# Minibinder variants against a DUF309 domain-containing protein

The target is a DUF309 domain-containing protein from Alicyclobacillaceae.

Target sequence: MDEQVREFVRLFNEEQDFYECHELFELAWKAESEEPLKSFYKAMVQVATAQFKLNQGYMRGFRKLYGYAFGVLESLPDVYQGIDMARLRREWTAQLHRLPEADRIEEGTFRQHGLDYLQLRVQESGL

Starting binder sequence: SEAEQLARENSPASLALKAEYDAYADKQKAYFKANAKKMTDEELEAAIEKTRAELYEFLKRFEALGDKKMSDRVKSLHLSVSQLKLEKKHGLLQ

Predicted structure:
């Protein structure tokens, strides 16, 4: 797994610092010219931003980000850059289906609606 | 602590900066609402980058004051502005 991807996963899973996730992969996305890696960086930026919006209570923003990125996530291999992308797609879709209908909820209350942040599943070699 | 964080958020310095930020944020939101659809891709990217740089300066100032609530609010707008070009491309600008 690439060092930048490892750092993104650490920020995402361990720190839940989705702002820094965004900044890290936005730089990577702008510097990358080759597909599908460029699209992967961009889609993962949107996933992280959606998690940030979840805590803010901006449900409309979450839905917009899902609409931007989900098709790109579907176009990627089921395992990509050491991440279980198939699981990510299912779990992000499950989040969407559990979102409150309102455009906004009170900041910091999303867990009261049966939601939690995503966790990225790293596909290790099994060694 | 939570009490220490609340005291920082209500400090005179943080409240003054919040007022400055709120005025700036309102101005920039209105600017993009009025103009983003009419801009070329190059104009919009330049405007986004300028606004992102200015928001980053507010973020540094709130972080220096230890105001976590306002730091998070600046991050929110910074993230939203970063998405404007993609939103325009998908016909989802507000």
């Amino acid at each position: 797994m690439d060092e930048q991807v490892r750092e993104f996963v650490r920020l995402f899973n361990e720190e839940q610092d989705f702002y820094e996730c965004h900044e890290l992969f936005e730089l990577a996305w702008k510097a990358e010219s080759e597909e599908p890696l460029k699209s992967f960086y961009k889609a993962m930026v949107q996933v992280a931003t959606a998690q940030f919006k979840l805590n803010q209570g901006y449900m409309r923003g979450f839905r917009k980000l899902y609409g931007y990125a989900f098709g790109v996530l579907e176009s990627l291999p089921d395992v990509y850059q050491g991440i279980d992308m198939a699981r990510l797609r299912r779990e992000w879709t499950a989040q969407l289906h559990r979102l409150p209908e309102a455009d906004r909820i009170e900041e910091g209350t999303f867990r009261q609606h049966g939601l939690d942040y995503l966790q990225l599943r790293v596909q290790e070699s099994g060694l | 602590s939570e009490a220490e964080q609340l005291a920082r958020e209500n400090s005179p310095a943080s409240l003054a900066l919040k007022a400055e930020y709120d005025a700036y944020a309102d101005k920039q939101k209105a600017y993009f609402k009025a103009n983003a659809k009419k801009m070329t891709d190059e104009e919009l990217e330049a405007a986004i980058e300028k606004t992102r740089a200015e928001l980053y300066e507010f973020l540094k100032r709130f972080e220096a004051l230890g105001d976590k609530k306002m730091s998070d609010r600046v991050k929110s707008l910074h993230l939203s502005v970063s998405q404007l070009k993609l939103e325009k491309k998908h016909g989802l600008l507000q």

All structures and binding outcomes here are computed predictions, not measurements.

## Round 1: positions 59 and 76

The binder takes two mutations, leucine 59 to isoleucine and serine 76 to threonine. Leu59 rests against target Tyr19, and Ser76 hydrogen-bonds to target Gln56.

Predicted binding is about the same, so the starting design remains the parent sequence. Both contacts survive these conservative swaps, and Thr76 also reaches target Tyr58, with no evident benefit.

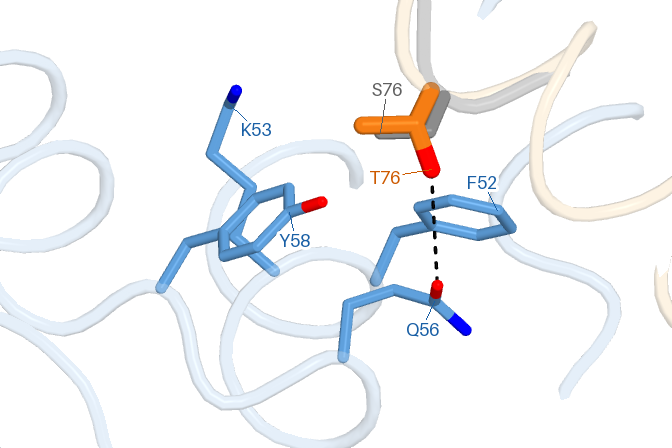
Serine 76 to threonine, with the old side chain gray, the new one orange and target Phe52, Lys53, Gln56 and Tyr58 blue. Throughout, dashed lines are the polar contacts of just the one model drawn; some don't hold up in repeat predictions, and the text doesn't count them.

## Round 2: positions 76 and 86

This round pairs serine 76 to asparagine with leucine 86 to glutamate. Ser76 hydrogen-bonds to target Gln56, while Leu86 lies against target Lys42, Gln46 and Tyr68.

The variant is predicted to bind more tightly, and both mutations are carried forward. Asn76 hydrogen-bonds to target Lys53, and Glu86 retains only the Tyr68 contact. A carboxylate may suit the surroundings of Lys42 better than leucine, but neither mutation can be credited alone.

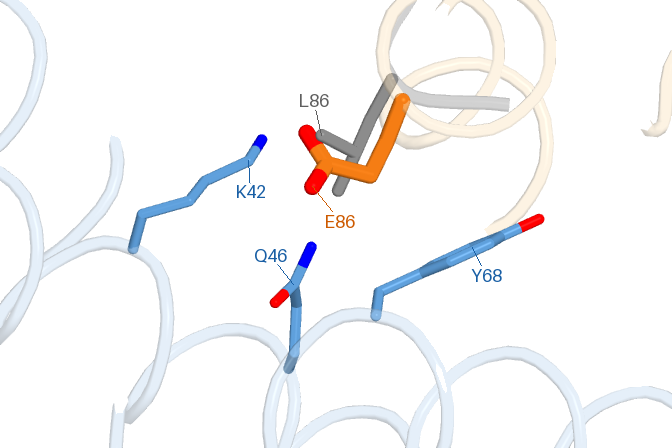
Leucine 86 to glutamate, beside target Lys42, Gln46 and Tyr68.

## Round 3: position 76

Mutating asparagine 76 to isoleucine replaces the helix 4 amide that hydrogen-bonds to target Lys53.

The result is a poorer predicted binder, and Asn76 stays. Ile76 sits against target Phe52, Gln56 and Tyr58, but its side chain cannot form hydrogen bonds. A residue that is both nonpolar and branched near the backbone may fit this partly polar site badly.

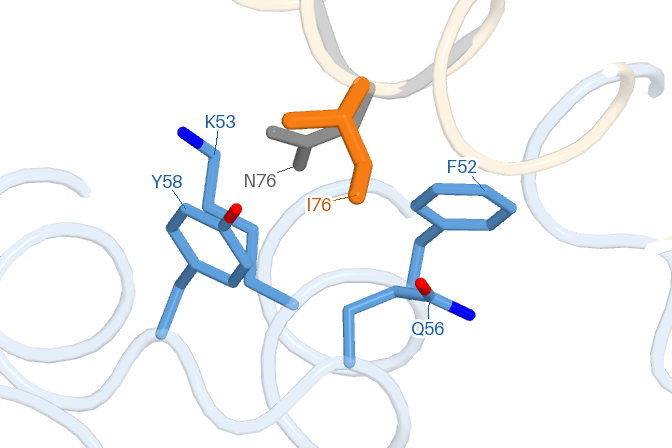
Asparagine 76 to isoleucine, among target Phe52, Lys53, Gln56 and Tyr58.

## Round 4: position 87

The mutation glutamate 87 to aspartate shortens a helix 4 side chain that leans on target Tyr68.

This variant is a better predicted binder and becomes the parent sequence. Asp87 hydrogen-bonds to Tyr68 and forms a salt bridge with target Lys64, which binder Leu92 now also contacts. Since the charge is unchanged, the gain probably comes from better placement of the carboxylate.

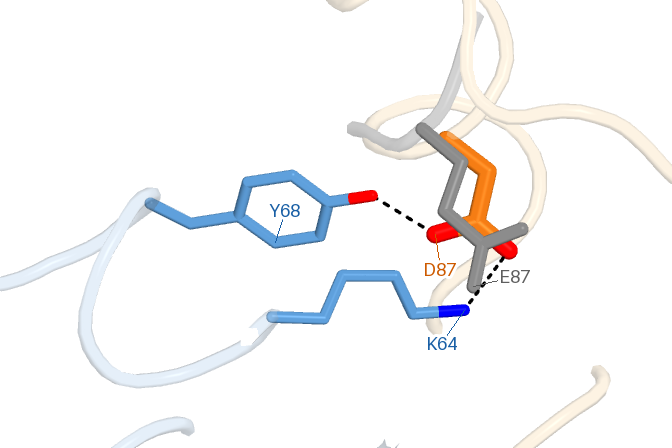
Glutamate 87 to aspartate, with target Lys64 and Tyr68.

## Round 5: position 72

Next comes aspartate 72 to glutamate. Asp72, in helix 4, sits near another negative charge, target Glu107.

The prediction hardly moves, and Asp72 is retained. Glu72 only grazes target Phe52 and Gln56, so its extra reach seems to find no useful partner.

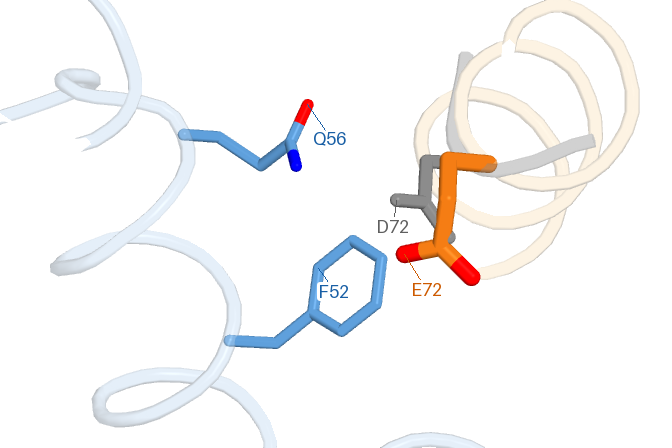
Aspartate 72 to glutamate, near target Phe52 and Gln56.

## Round 6: position 86

Changing glutamate 86 to glutamine removes a charge. In the model of the current parent sequence, Glu86 forms a salt bridge with target Lys42 and contacts target Tyr68.

Predicted binding holds level, so Glu86 stays. Gln86 keeps the Tyr68 contact and hydrogen-bonds to target Gln46, suggesting that one polar interaction can stand in for the other.

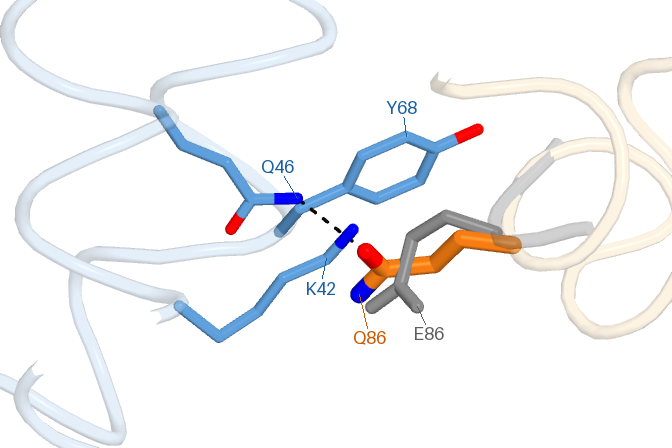
Glutamate 86 to glutamine, beside target Lys42, Gln46 and Tyr68.

## Round 7: position 94

The mutation glutamine 94 to serine alters the binder's last residue, which brushes target Arg60.

The variant is predicted to bind about as tightly and is not kept. Ser94 has no lasting contact with the target, and this end of the chain probably contributes little.

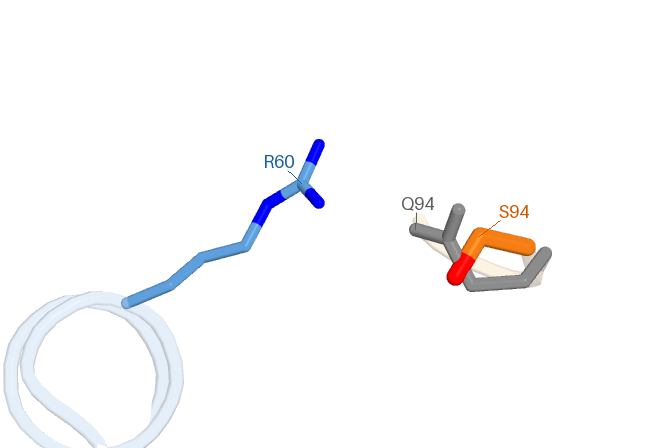
Glutamine 94 to serine, with target Arg60.

## Round 8: position 76

Mutating asparagine 76 to serine restores the starting residue. Asn76 currently hydrogen-bonds to target Lys53 and touches target Tyr58.

There is no clear change in predicted binding, and Asn76 remains. Ser76 bonds to target Gln56 instead, while binder Gln83 loses its hydrogen bond to target Gln46. Either small polar residue seems adequate, hinting that position 86 matters more in round 2, although the background now differs.

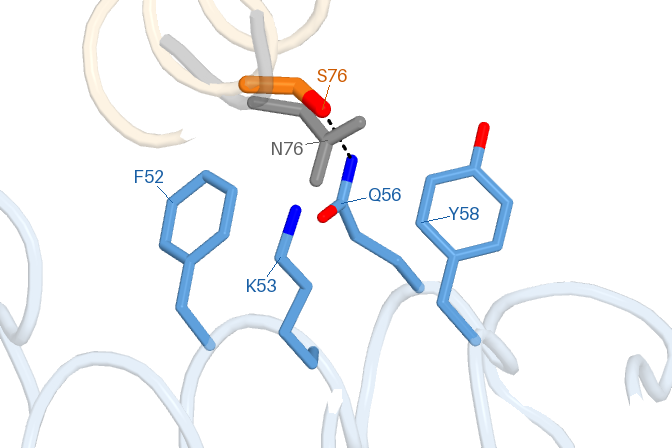
Asparagine 76 to serine, among target Phe52, Lys53, Gln56 and Tyr58.

## Round 9: position 31

In helix 2, tyrosine 31 to phenylalanine removes a hydroxyl from a residue with no persistent target contact.

The variant is a comparable predicted binder, and the parent sequence stands. Phe31 likewise stays clear of the target. A salt bridge between binder Glu45 and target Lys30 disappears, apparently at little cost.

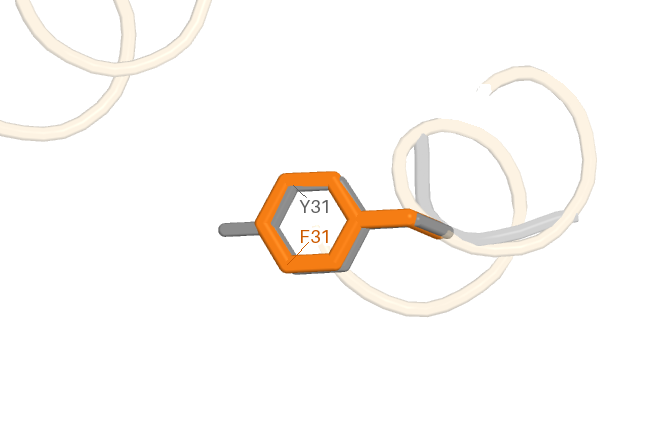
Tyrosine 31 to phenylalanine, with no target residue near enough to show.

## Round 10: positions 52 and 76

Here arginine 52 to tyrosine accompanies asparagine 76 to leucine. Arg52, in helix 3, forms a salt bridge with target Glu23 but lies near the positive target Lys30. Asn76 engages target Lys53 and Tyr58.

Together they leave predicted binding about where it was, and neither is kept. Tyr52 skims target Glu26, Leu76 nestles among target Phe52, Lys53, Gln56 and Tyr58, and binder Ser82 gains a hydrogen bond to target His22. These gains may offset the lost polar contacts, and leucine's shape may fit better than isoleucine's.

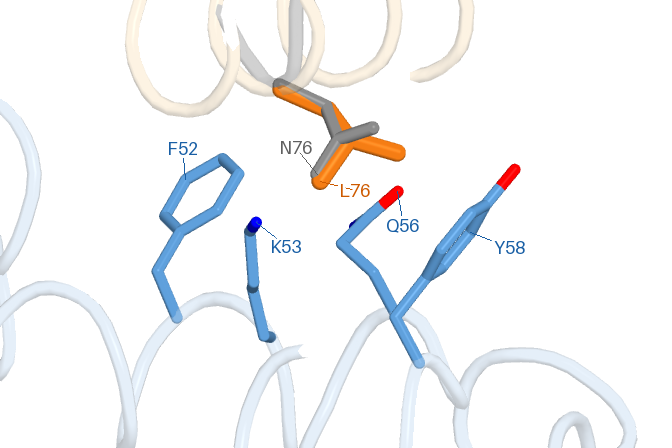
Asparagine 76 to leucine, among target Phe52, Lys53, Gln56 and Tyr58.

## Round 11: position 72

Changing aspartate 72 to leucine puts a hydrocarbon in place of the acid near target Glu107.

Predicted binding is essentially unchanged, so Asp72 stays. Leu72 meets the ring of target Phe52, and the like-charge pairing is gone. The contacts do not explain why this brings no gain.

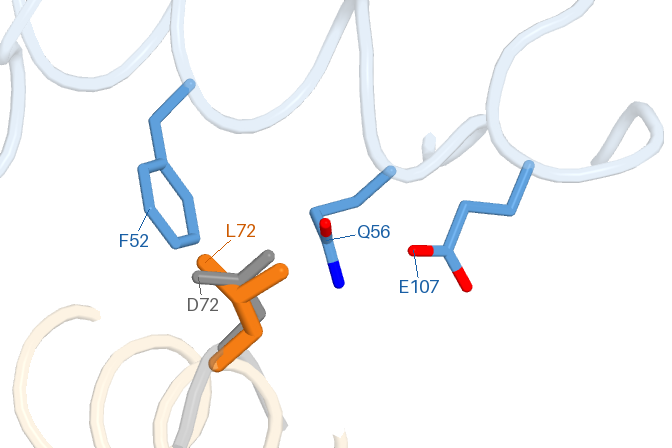
Aspartate 72 to leucine, near target Phe52, Gln56 and Glu107.

## Round 12: positions 45 and 75

This round combines glutamate 45 to glutamine with lysine 75 to tryptophan. Glu45 forms a salt bridge with target Lys30, and Lys75 lies along target Tyr19 and Phe52.

The variant is predicted to bind far more weakly and is dropped. Gln45 makes no stable contact, while Trp75 touches target Tyr19, His22 and Phe52. Binder Glu49 and Arg52 lose their salt bridges to target Lys30 and Glu23, although binder Asp87 gains a backbone hydrogen bond with target Tyr68 and binder Asp72 no longer neighbors target Glu107. The bulky indole may shift helix 3 off its partners, but the two mutations are not separated.

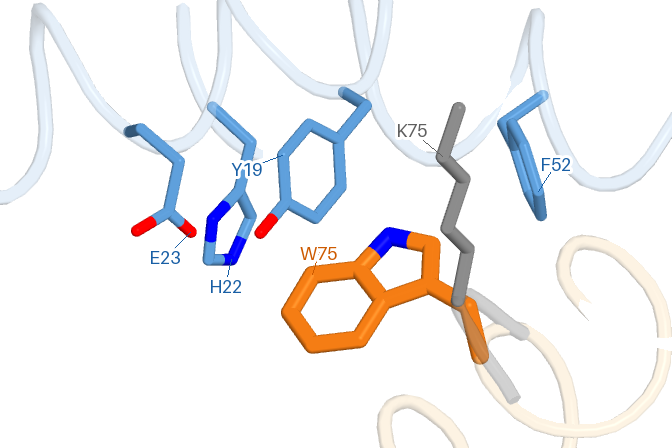
Lysine 75 to tryptophan, with target Tyr19, His22, Glu23 and Phe52.

## Round 13: position 75

The single mutation lysine 75 to asparagine shortens the side chain lying against target Tyr19 and Phe52.

This gives a far poorer predicted binder, so Lys75 is retained. The variant cannot be placed reliably on the target, leaving its contacts unknown. Lysine's long, flexible hydrocarbon stem plausibly fits those aromatic rings in a way that neither a short amide nor a broad indole can match.

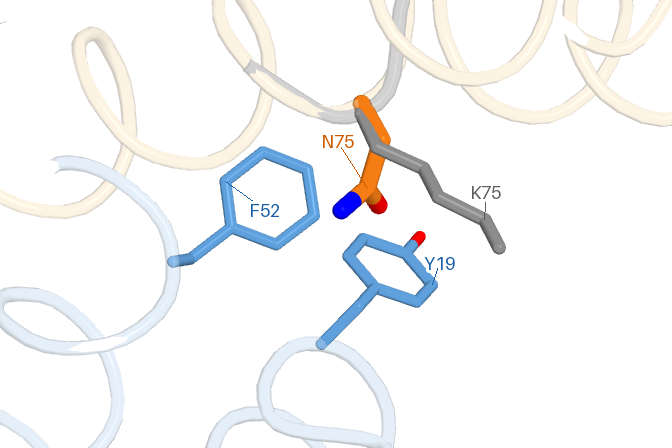
Lysine 75 to asparagine, overlaid on the pose of the parent sequence, with target Tyr19 and Phe52.

## Round 14: positions 52 and 80

The mutations are arginine 52 to tryptophan and serine 80 to leucine. Arg52 pairs with target Glu23, and Ser80 hydrogen-bonds to target Lys53.

The double mutant is predicted to bind much more weakly, and neither mutation is kept. Trp52 makes only glancing contact with target Tyr19 and Glu23, as does Leu80 with Lys53. Binder Gln83 also loses its bond to target Gln46, though that loss is tolerated in round 8. The cause could be tryptophan's bulk, the loss of a small polar partner for Lys53, or both.

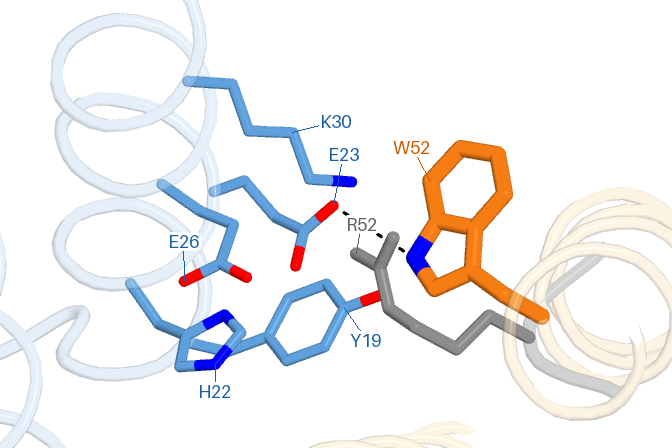
Arginine 52 to tryptophan, near target Tyr19, His22, Glu23, Glu26 and Lys30.

## Round 15: position 49

In helix 3, glutamate 49 to aspartate shortens an acid that forms a salt bridge with target Lys30 and sits close to target Glu26.

The variant is a similar predicted binder, and Glu49 stays. Asp49 scarcely reaches Lys30, so the lost attraction may be balanced by less repulsion from Glu26.

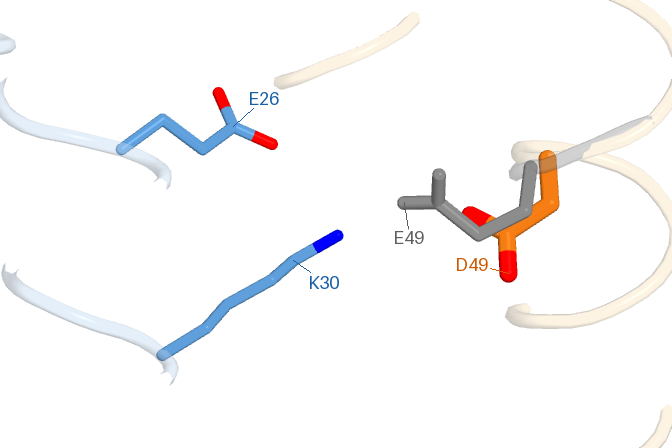
Glutamate 49 to aspartate, with target Glu26 and Lys30.

## Round 16: position 78

The mutation histidine 78 to tyrosine enlarges a helix 4 ring that rests against target Tyr19.

This variant is predicted to bind more tightly and is kept. Tyr78 preserves the Tyr19 contact and extends to target Glu23, forming a hydrogen bond. Binder Arg73 gains a salt bridge with target Glu107, and binder Asn76 contacts target Gln56, while binder Glu49 and Arg52 lose their bridges to target Lys30 and Glu23. Tyrosine probably helps by offering both an aromatic surface and a well-placed hydroxyl.

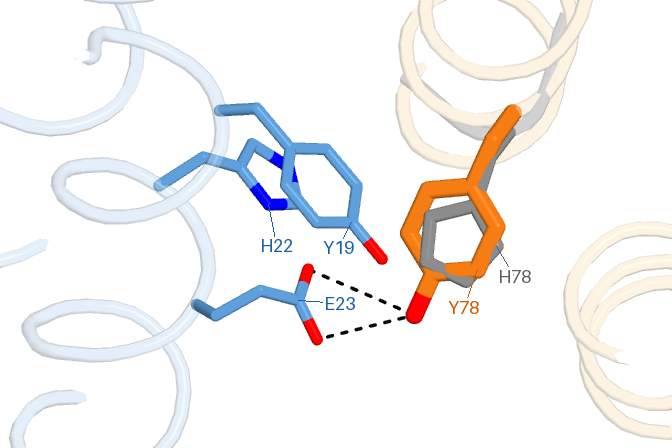
Histidine 78 to tyrosine, beside target Tyr19, His22 and Glu23.

## The resulting design

The round 16 variant is the best overall and a far better predicted binder than the start. It carries serine 76 to asparagine, histidine 78 to tyrosine, leucine 86 to glutamate and glutamate 87 to aspartate, all in helix 4.

Final binder sequence: SEAEQLARENSPASLALKAEYDAYADKQKAYFKANAKKMTDEELEAAIEKTRAELYEFLKRFEALGDKKMSDRVKNLYLSVSQLKEDKKHGLLQ

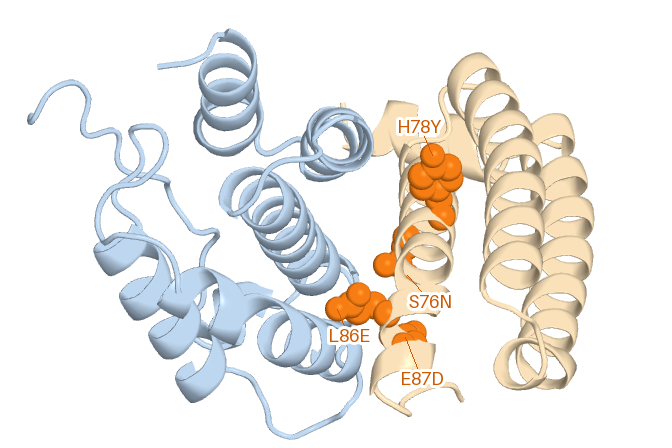
The final complex, with the target pale blue, the binder pale orange and side chains that differ from the start as orange spheres.

## What this target wants from a binder

The predictions favor an interface carried by helix 4. Around target Tyr19 and Phe52, they favor the long Lys75 side chain and a tyrosine at 78 that also reaches target Glu23. Binder Leu79 covers the same patch but is never varied.

Further along, the predictions favor polar partners for the target's lysines: binder Asn76 and Ser80 for Lys53, Glu86 for Lys42, and the short Asp87 for Lys64 and neighboring Tyr68. Serine at 76 or glutamine at 86 does about as well. The substitutions tried at binder positions 31, 49, 59, 72 and 94 make little predicted difference.

The predictions argue against asparagine at 75 and isoleucine at 76. Tryptophan at 52 or 75 and leucine at 80 are also suspect, though each appears only alongside another mutation. Added hydrophobic contact alone brings no predicted gain in this series, whereas every improvement includes a polar group that finds a new partner.